# Substitutions in a minibinder against a GreA/GreB domain protein

The target was a bacterial transcription elongation factor GreA/GreB C-terminal domain-containing protein.

Target sequence: MTQLTTIYMTETGFDNLKALLARKKQEYADVRDHRQVAFEMSGDGWHDNPEFNRQQQLEANLNHTVKELTERLQHARPVNIDPSNRPTNHVAIGSLVSITRWNLNNDINDKGLVETWEIVGFDETDIKAAKIGYNAPLAKSIIGLQVGDVSEQLVLGTQAWEIEVTAIHSGS

Starting minibinder sequence: MLLTPEQLEALAMYFGPEMARVAEEYLEELQKRNPSASISSEELAEALFRLLEREARRNSSEEVKEAIREFVERILEENQ

Co-folded model of the target and the binder:
């Protein structure tokens, strides 16, 4: 994965990210104000001021979050997923895909696991709704494949997997 | 064991192996501190996946790891 890789998210994903960034910026400002008040209320200034130290740590964590979310927003590009017009020539963002996956460490008679997933935007996985972000390891292994294709070996820790694309469903 | 091997594999498949390893490490700590914990693996996995779905989109990787730790500590307190 490159440092300059474009990420794709839905309009809702963008709205949520913008709202989260705004809230984290406000939290950061509030923590800074509280830290300043705690500092000014200390009679010692630099000794025995645990509330100041706690607020300083929280401030640093929020600053890191604001920076990360800002960079994420800068690299984000919109994607529209239309269930009535899904990609079907190959697995792509917006595809509704059936797969069978096998753990290659298992018995040769293993039947595999049959799953159906909608390929959605960056980090937009929702397992209960059967949606998987295109950046999840499973989705990355099958992006670009056609029906009947088997993925390259997907190694997760000491386990190795292969994933067969068994169907790419239309939603016209 | 608090999560089944299948649930750990799914976690790695859907959220990446680093998040799966972090979650496994914290759950092992929880099991050591409360070996009689009574939460079902299905309930635990569902709650953890919901947490990761929410937090991974909205926070840095380090904050997601902290959220997992806080989740594990809360489960310990609620289920003894």
């Amino acid at each position: 994965m490159t440092q300059l890789t474009t990420i794709y998210m839905t309009e809702t994903g963008f709205d949520n990210l913008k709202a989260l960034l705004a809230r984290k910026k406000q939290e950061y400002a509030d923590v800074r104000d509280h830290r300043q008040v705690a500092f000014e209320m200390s009679g010692d200034g630099w000794h025995d001021n645990p509330e100041f130290n706690r607020q300083q740590q929280l401030e640093a964590n929020l600053n890191h979050t604001v920076k990360e979310l800002t960079e994420r927003l800068q690299h984000a590009r919109p994607v529209n997923i239309d269930p009535s017009n899904r990609p079907t020539n190959h697995v792509a963002i917006g595809s509704l895909v059936s797969i069978t996956r096998w753990n290659l460490n298992n018995d040769i008679n293993d039947k595999g696991l049959v799953e159906t997933w909608e390929i959605v935007g960056f980090d937009e996985t929702d397992i209960k709704a059967a949606k998987i972000g295109y950046n999840a390891p499973l989705a990355k292994s099958i992006i670009g494949l056609q029906v009947g294709d088997v993925s390259e070996q997907l190694v997760l820790g000491t386990q190795a997997w292969e994933i067969e694309v068994t169907a790419i469903h239309s939603g016209s | 064991m608090l999560l089944t091997p299948e649930q750990l594999e799914a976690l790695a498949m859907y959220f990446g192996p680093e998040m799966a390893r972090v979650a496994e490490e914290y759950l092992e700590e929880l099991q050591k501190r409360n070996p009689s914990a009574s939460i079902s693996s299905e309930e635990l996995a569902e709650a953890l996946f919901r947490l990761l779905e929410r937090e991974a989109r909205r926070n840095s990787s380090e904050e997601v790891k902290e959220a997992i730790r806080e989740f594990v500590e809360r489960i310990l307190e609620e289920n003894q």

All structures and binding outcomes here were computed, and none was measured by experiment.

## Trial 1

The substitutions Ala12→His and Tyr14→Phe, in binder helix 1, weakened predicted binding relative to the starting design. Ala12 had rested against target Leu156, while Tyr14 had hydrogen-bonded to target Glu115 and contacted Trp117, Ile127 and Ile132. The variant could not be placed reliably. Either the missing hydroxyl or the bulkier histidine may have been responsible, and the starting sequence remained the working design.

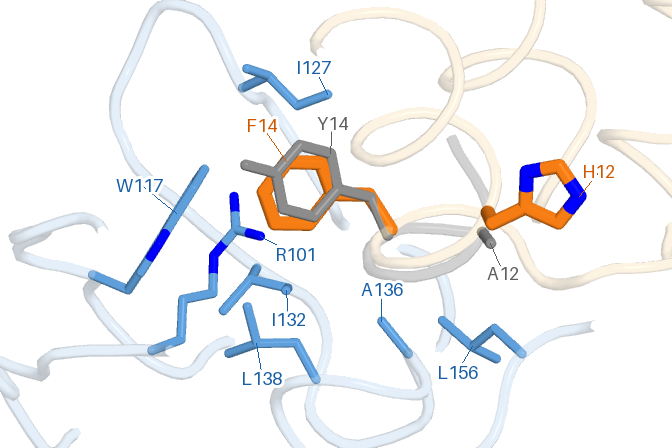
Ala12→His and Tyr14→Phe, with old side chains in gray, new ones in orange, and target residues including Trp117, Ile127 and Leu156 in blue. Throughout, dashed lines are the polar contacts of just the one model drawn; some don't hold up in repeat predictions, and the text doesn't count them.

## Trial 2

With Glu6→Asn and Phe15→Asp in helix 1, predicted binding weakened sharply. Binder Glu6 had made no consistent contact, but Phe15 had lain against target Thr125 and Ile127. No dependable model of the complex emerged. Putting a carboxylate beside nonpolar Ile127 seemed the likelier cause, although the two changes were not separated.

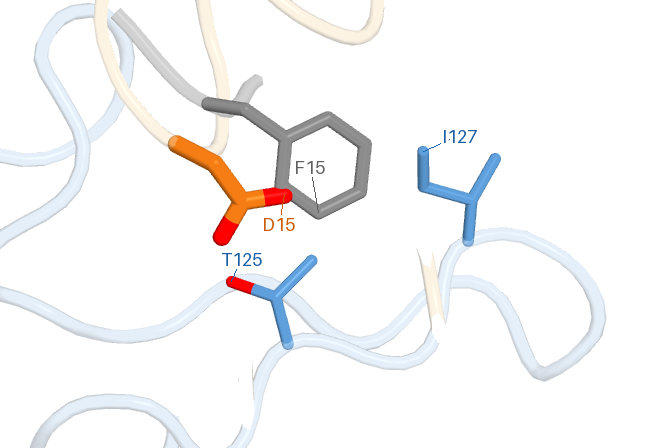
Phe15→Asp beside target Thr125 and Ile127.

## Trial 3

For Glu46→His in helix 3, computed binding to the target was lower. Glu46 had formed a salt bridge with target Lys128, which a mostly neutral histidine would be unlikely to replace. The variant's position was too uncertain to confirm this explanation.

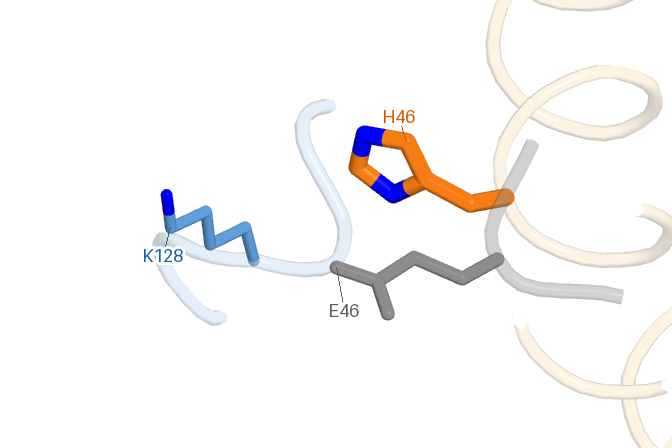
Glu46→His beside target Lys128.

## Trial 4

In terms of predicted binding, Met13→Leu in helix 1 was an improvement, and it entered the working design. Methionine had contacted target Arg101, Leu138, Leu156 and Trp161. Leucine retained the packing against Arg101 and Trp161, as well as a main-chain hydrogen bond with Leu138. Nearby, binder Tyr14 lost touch with target Ile132, and binder Phe15 with target Thr125. These contacts did not explain the gain, though the less flexible leucine may have been easier to hold in place.

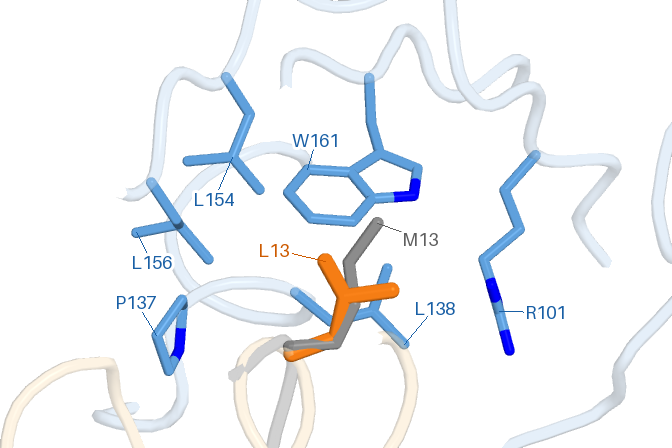
Met13→Leu among target Arg101, Leu138, Leu156 and Trp161.

## Trial 5

The variant carrying Tyr14→Arg and Arg58→Glu was dropped, as it was predicted to bind far worse. In the working design, Tyr14 bonded to target Glu115 amid Trp117, Ile127 and Leu138, whereas Arg58 in helix 3 only grazed target Leu20 and Arg23. The new contacts could not be established. Arginine could in principle pair with Glu115, but its charge probably suited the nonpolar surroundings poorly. A cost from Glu58 was not excluded.

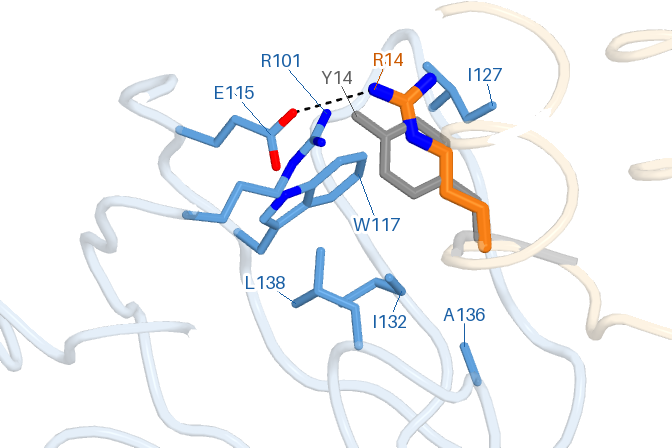
Tyr14→Arg among target Glu115, Trp117, Ile127 and Leu138.

## Trial 6

The substitutions Leu13→Tyr and Arg50→Asp greatly weakened modelled binding. Leu13 had fitted against target Arg101 and Trp161, and Arg50 in helix 3 had sat near the similarly charged target Lys128. Aspartate might have relieved that repulsion, yet the pair gave no credible bound arrangement. One possible reading was that tyrosine was too large for the space around position 13.

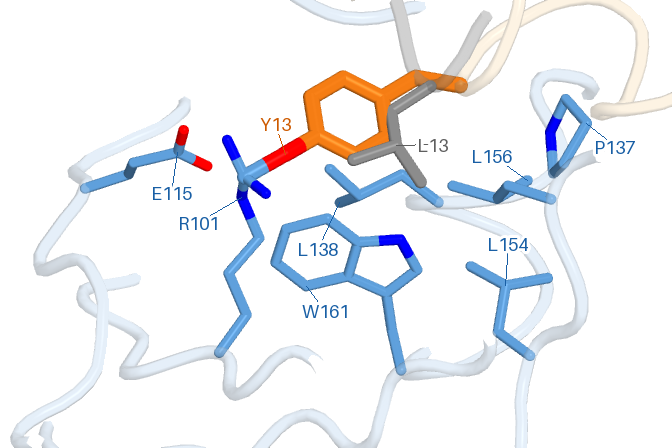
Leu13→Tyr among target Arg101, Leu138 and Trp161.

## Trial 7

With Tyr14→Thr and Phe49→Ala, predicted binding fell steeply. The original rings, from binder helices 1 and 3, had both met target Ile127. The smaller replacements presumably left it less covered, and threonine was probably too short to reach target Glu115. The binder's placement was unresolved, and the loss could not be divided between the substitutions.

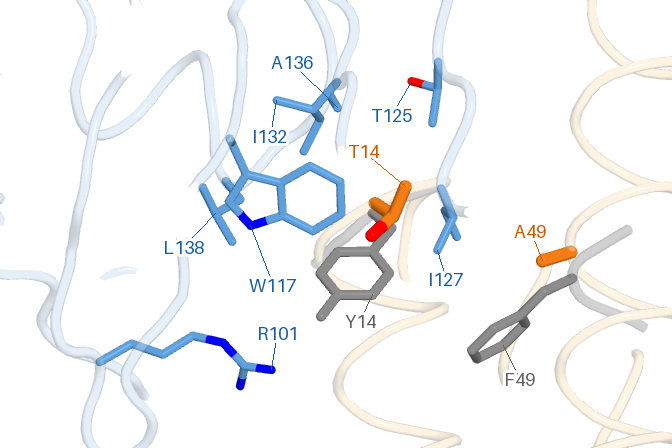
Tyr14→Thr and Phe49→Ala with target Trp117, Thr125 and Ile127.

## Trial 8

For Ala10→Leu in helix 1, expected binding was much lower. Alanine had made no lasting contact, and leucine merely brushed target Arg101. Binder Tyr14 regained contact with target Ile132, while binder Arg57 lost a hydrogen bond to the backbone of target Thr125. These modest changes did not readily account for so large a decline.

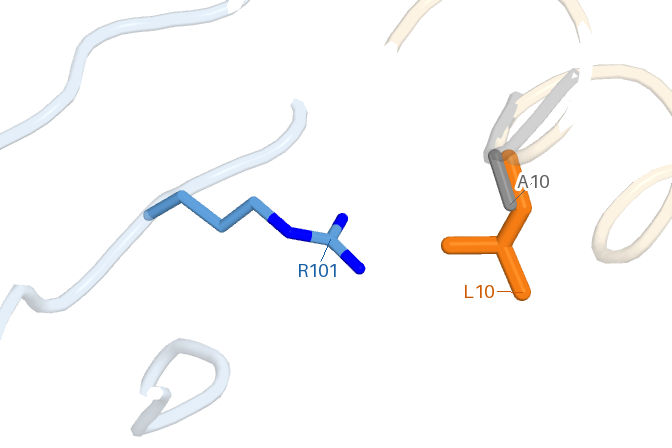
Ala10→Leu near target Arg101.

## Trial 9

In terms of computed binding, Tyr14→Ala was a long step backward. Alanine removed both the hydroxyl that had bonded to target Glu115 and the ring that had met Trp117, Ile127 and Leu138. No trustworthy complex was obtained. Because this substitution was made alone, it showed that the predicted interface depended on the tyrosine side chain.

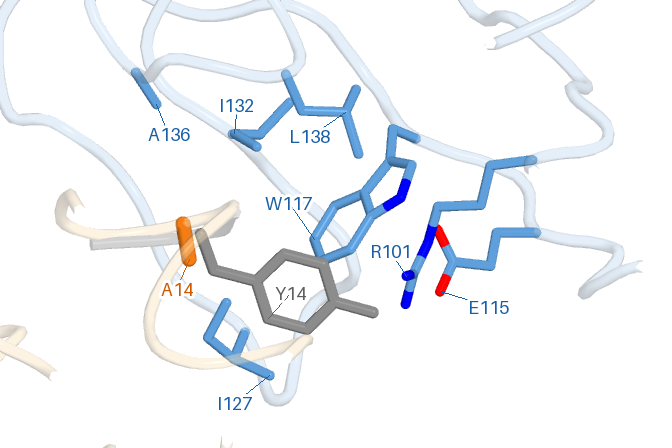
Tyr14→Ala among target Glu115, Trp117, Ile127 and Leu138.

## Trial 10

The variant with Glu9→Trp and Glu53→Leu was rejected for much poorer predicted binding. Glu9 in helix 1 had hydrogen-bonded to target Asn103 and leaned on Trp161. Glu53 in helix 3 had lain against target Asp126 and bonded to the backbone of Ile127. Bulky nonpolar groups plausibly disrupted one or both polar sites, although the variant's binding geometry remained undefined.

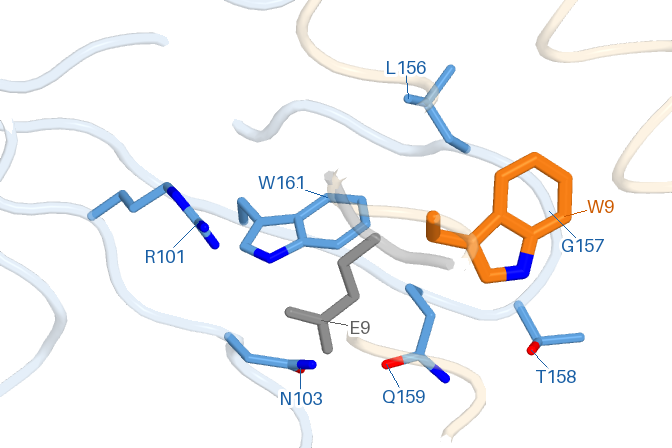
Glu9→Trp near target Asn103, Gln159 and Trp161.

## Trial 11

The substitution Phe15→Tyr severely weakened predicted binding. The new ring still met target Ile127 and also reached Thr125, but the binder shifted. Although binder Tyr14 gained a backbone hydrogen bond to target Thr125, binder Glu9 lost its bond to target Asn103. Target Ile127 also lost its packing with binder Phe49 and its backbone bond with binder Glu53. Accommodating the extra hydroxyl apparently disturbed the contacts of both helices.

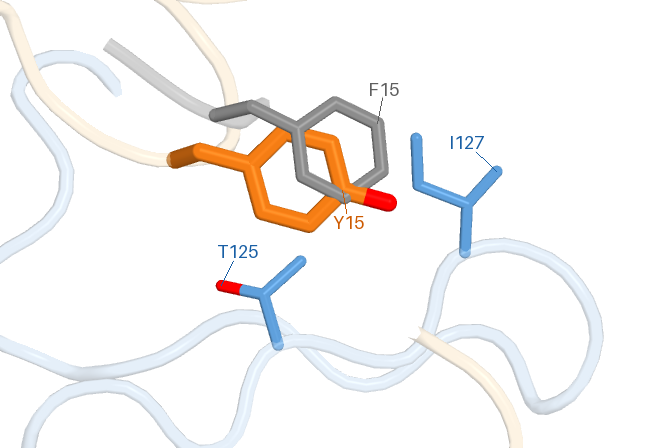
Phe15→Tyr beside target Thr125 and Ile127.

## Trial 12

With Glu53→Phe, modelled binding weakened greatly, and no well-defined complex was found. Phenylalanine removed a negative charge beside target Asp126, but its side chain could not hydrogen-bond to the backbone of Ile127. Its bulk or lack of polarity probably outweighed any relief of repulsion.

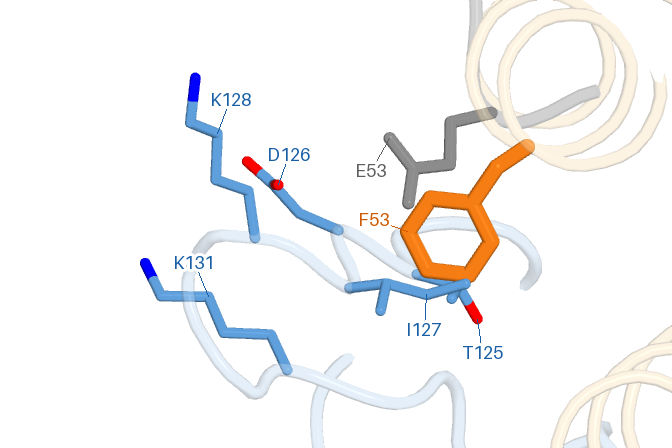
Glu53→Phe, with the variant overlaid on the earlier design's pose, near target Asp126, Ile127 and Lys128.

## Trial 13

For Glu9→Phe, predicted binding was lower. The ring packed against target Leu156 and Trp161 but gave up the hydrogen bond to Asn103, and binder Leu13 lost its own contact with Trp161. The added nonpolar packing thus appeared to come at the expense of more useful interactions.

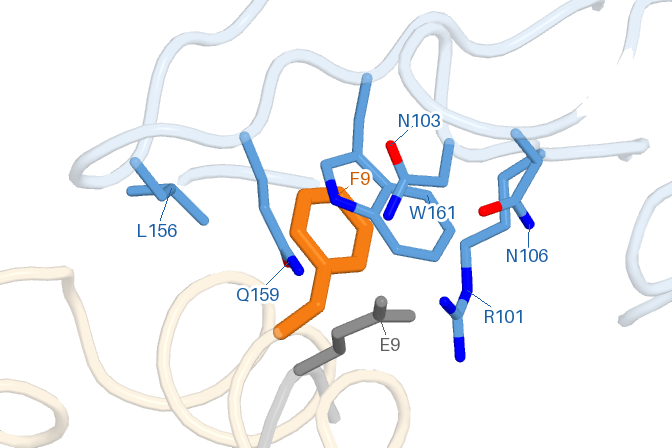
Glu9→Phe near target Asn103, Leu156 and Trp161.

## Trial 14

In terms of predicted binding, Glu53→Ser with Glu70→Arg was a large improvement, and both joined Leu13 in the working design. Serine preserved the contact with target Asp126 and the hydrogen bond to the Ile127 backbone, without setting one negative charge beside another. Packing appeared between binder Tyr14, Phe15 and Arg57 and target Glu115, Thr125 and Glu124, respectively, although Arg57 lost its bond to the Thr125 backbone.

Position 70, in helix 4, had no stable contact before or after. Serine was therefore the more plausible source of the gain, but a longer-range charge effect from Arg70 could not be ruled out.

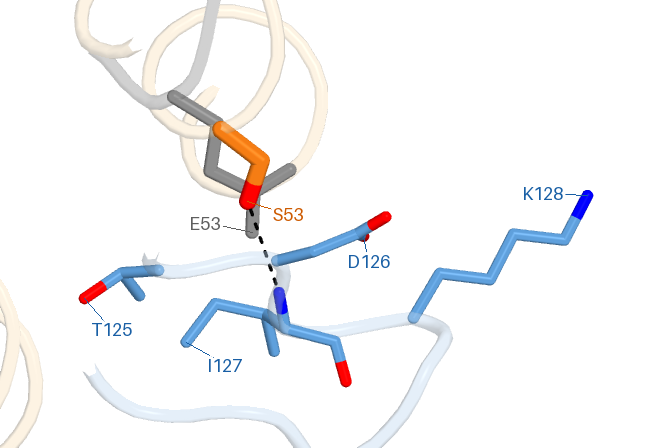
Glu53→Ser beside target Asp126, Ile127 and Lys128.

## Trial 15

The Tyr14→Arg and Asn59→Trp variant was discarded, with far weaker computed binding. Tyr14 had by now been hydrogen-bonding to both target Arg101 and Glu115, and Asn59, in a binder loop, to target Arg23. The variant could not be positioned with confidence. The result agreed with the earlier tyrosine replacements, though tryptophan may have added its own penalty.

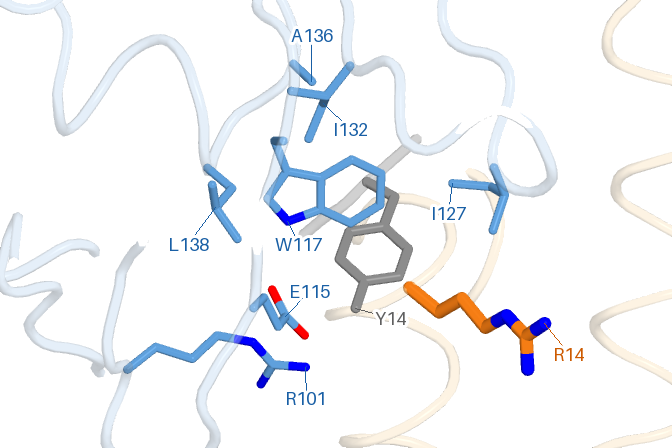
Tyr14→Arg, with the variant overlaid on the earlier design's pose, among target Arg101, Glu115 and Trp117.

## Trial 16

The reversions Leu13→Met and Ser53→Glu greatly weakened predicted binding. Methionine touched target Leu156 in place of Leu154, which leucine had reached in the working design, and binder Pro17 lost its contact with Leu156. Glutamate added a hydrogen bond to the backbone of target Lys128 but again brought its charge close to Asp126. Arg70 was still present, so it could not sustain the improvement by itself, although the cost of each reversion remained unknown.

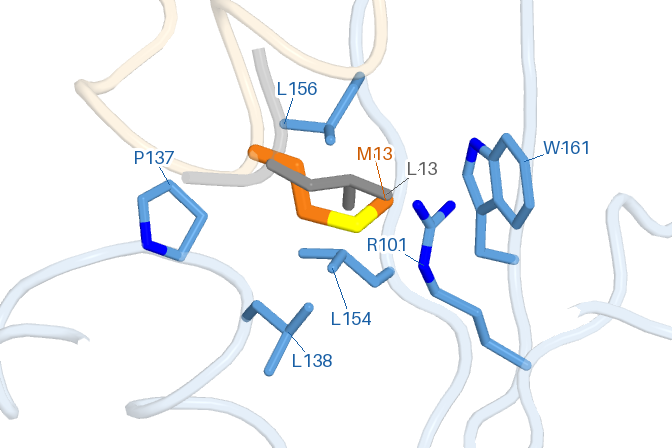
Leu13→Met among target Leu138, Leu154, Leu156 and Trp161.

## Trial 17

With Ser53→Glu and Arg58→Asn, expected binding dropped sharply. Glu53 once more lay beside target Asp126, and Asn58 lacked the backbone hydrogen bond that Arg58 had made to target Arg23. Binder Arg57 lost its packing against target Glu124 and Asp126. New hydrogen bonds from binder Arg57 and Ser60 to target Thr125 and Thr65, respectively, did not compensate. Charge repulsion was again a reasonable suspect, though Asn58 may have shared the blame.

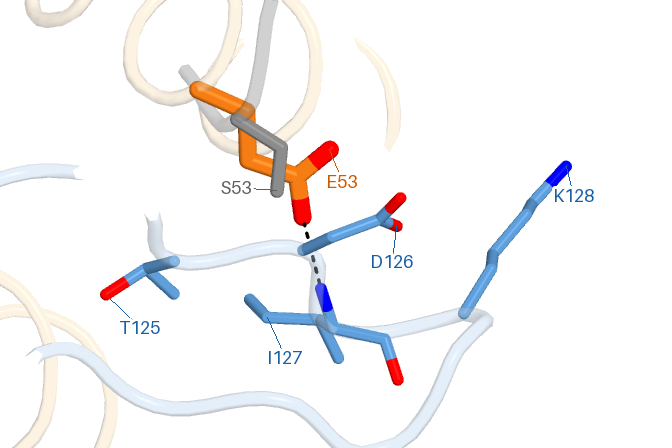
Ser53→Glu beside target Asp126, Ile127 and Lys128.

## Trial 18

For Phe15→Val with Ser53→Leu, predicted binding was far lower. The original residues had together engaged target Thr125, Asp126 and Ile127, whereas neither replacement held a steady contact. The binder moved, bringing its Ala12 and Leu13 against target Leu156 but breaking the salt bridge between its Arg57 and target Asp126. Valine probably lacked the ring's reach, and leucine the polarity of serine, but their effects were not separated.

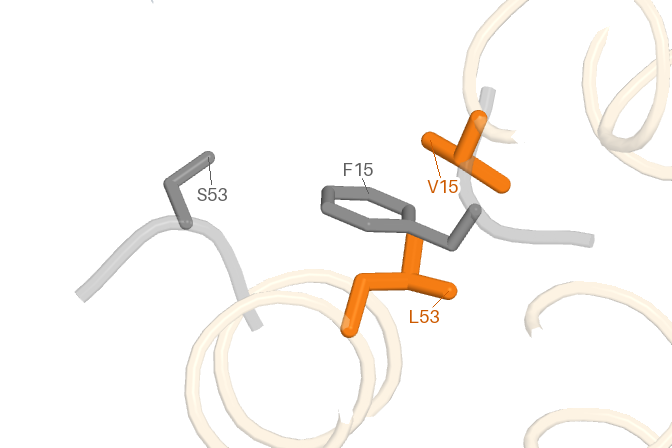
Phe15→Val and Ser53→Leu, with the old binder overlaid on the new pose and no target residue near enough to be drawn.

## The final design and what the target favored

The best design came from trial 14 and carried Met13→Leu, Glu53→Ser and Glu70→Arg. It was predicted to bind far better than the starting design, and its interface was modelled with confidence.

Final sequence: MLLTPEQLEALALYFGPEMARVAEEYLEELQKRNPSASISSEELAEALFRLLSREARRNSSEEVKEAIRRFVERILEENQ

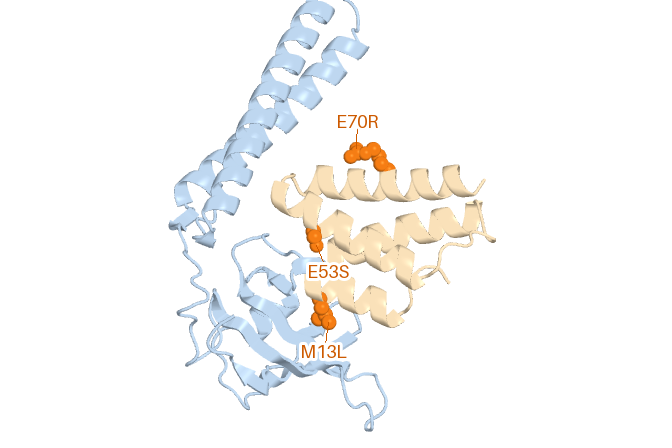
The whole final complex, with the target in pale blue, the binder in pale orange and the side chains that differ from the start as orange spheres.

The predictions favored a closely fitted, largely nonpolar cluster on binder helix 1. Position 13 did best with leucine, set against target Arg101, Leu138, Leu154 and Trp161. Position 14 called for tyrosine, whose ring met target Trp117, Ile127 and Leu138 and whose hydroxyl could bond to Arg101 and Glu115. Position 15 favored phenylalanine, which shared target Ile127 with binder Phe49. Beside this cluster, glutamate was preferred at position 9, where it bonded to target Asn103, and alanine was preferred to leucine at position 10.

Along the target's acidic loop, the favored design offered a small, neutral hydrogen-bonding residue at position 53 and an arginine at position 57 that paired with target Asp126. Binder Glu46 was better retained than changed to histidine. Binder Arg58, Asn59 and Glu63 also engaged target Arg23, though none was tested alone.

The predictions argued against replacing Tyr14, adding even a hydroxyl to Phe15, or placing large nonpolar side chains at positions 9, 10 and 53. Less directly, they also argued against a negative charge facing target Asp126.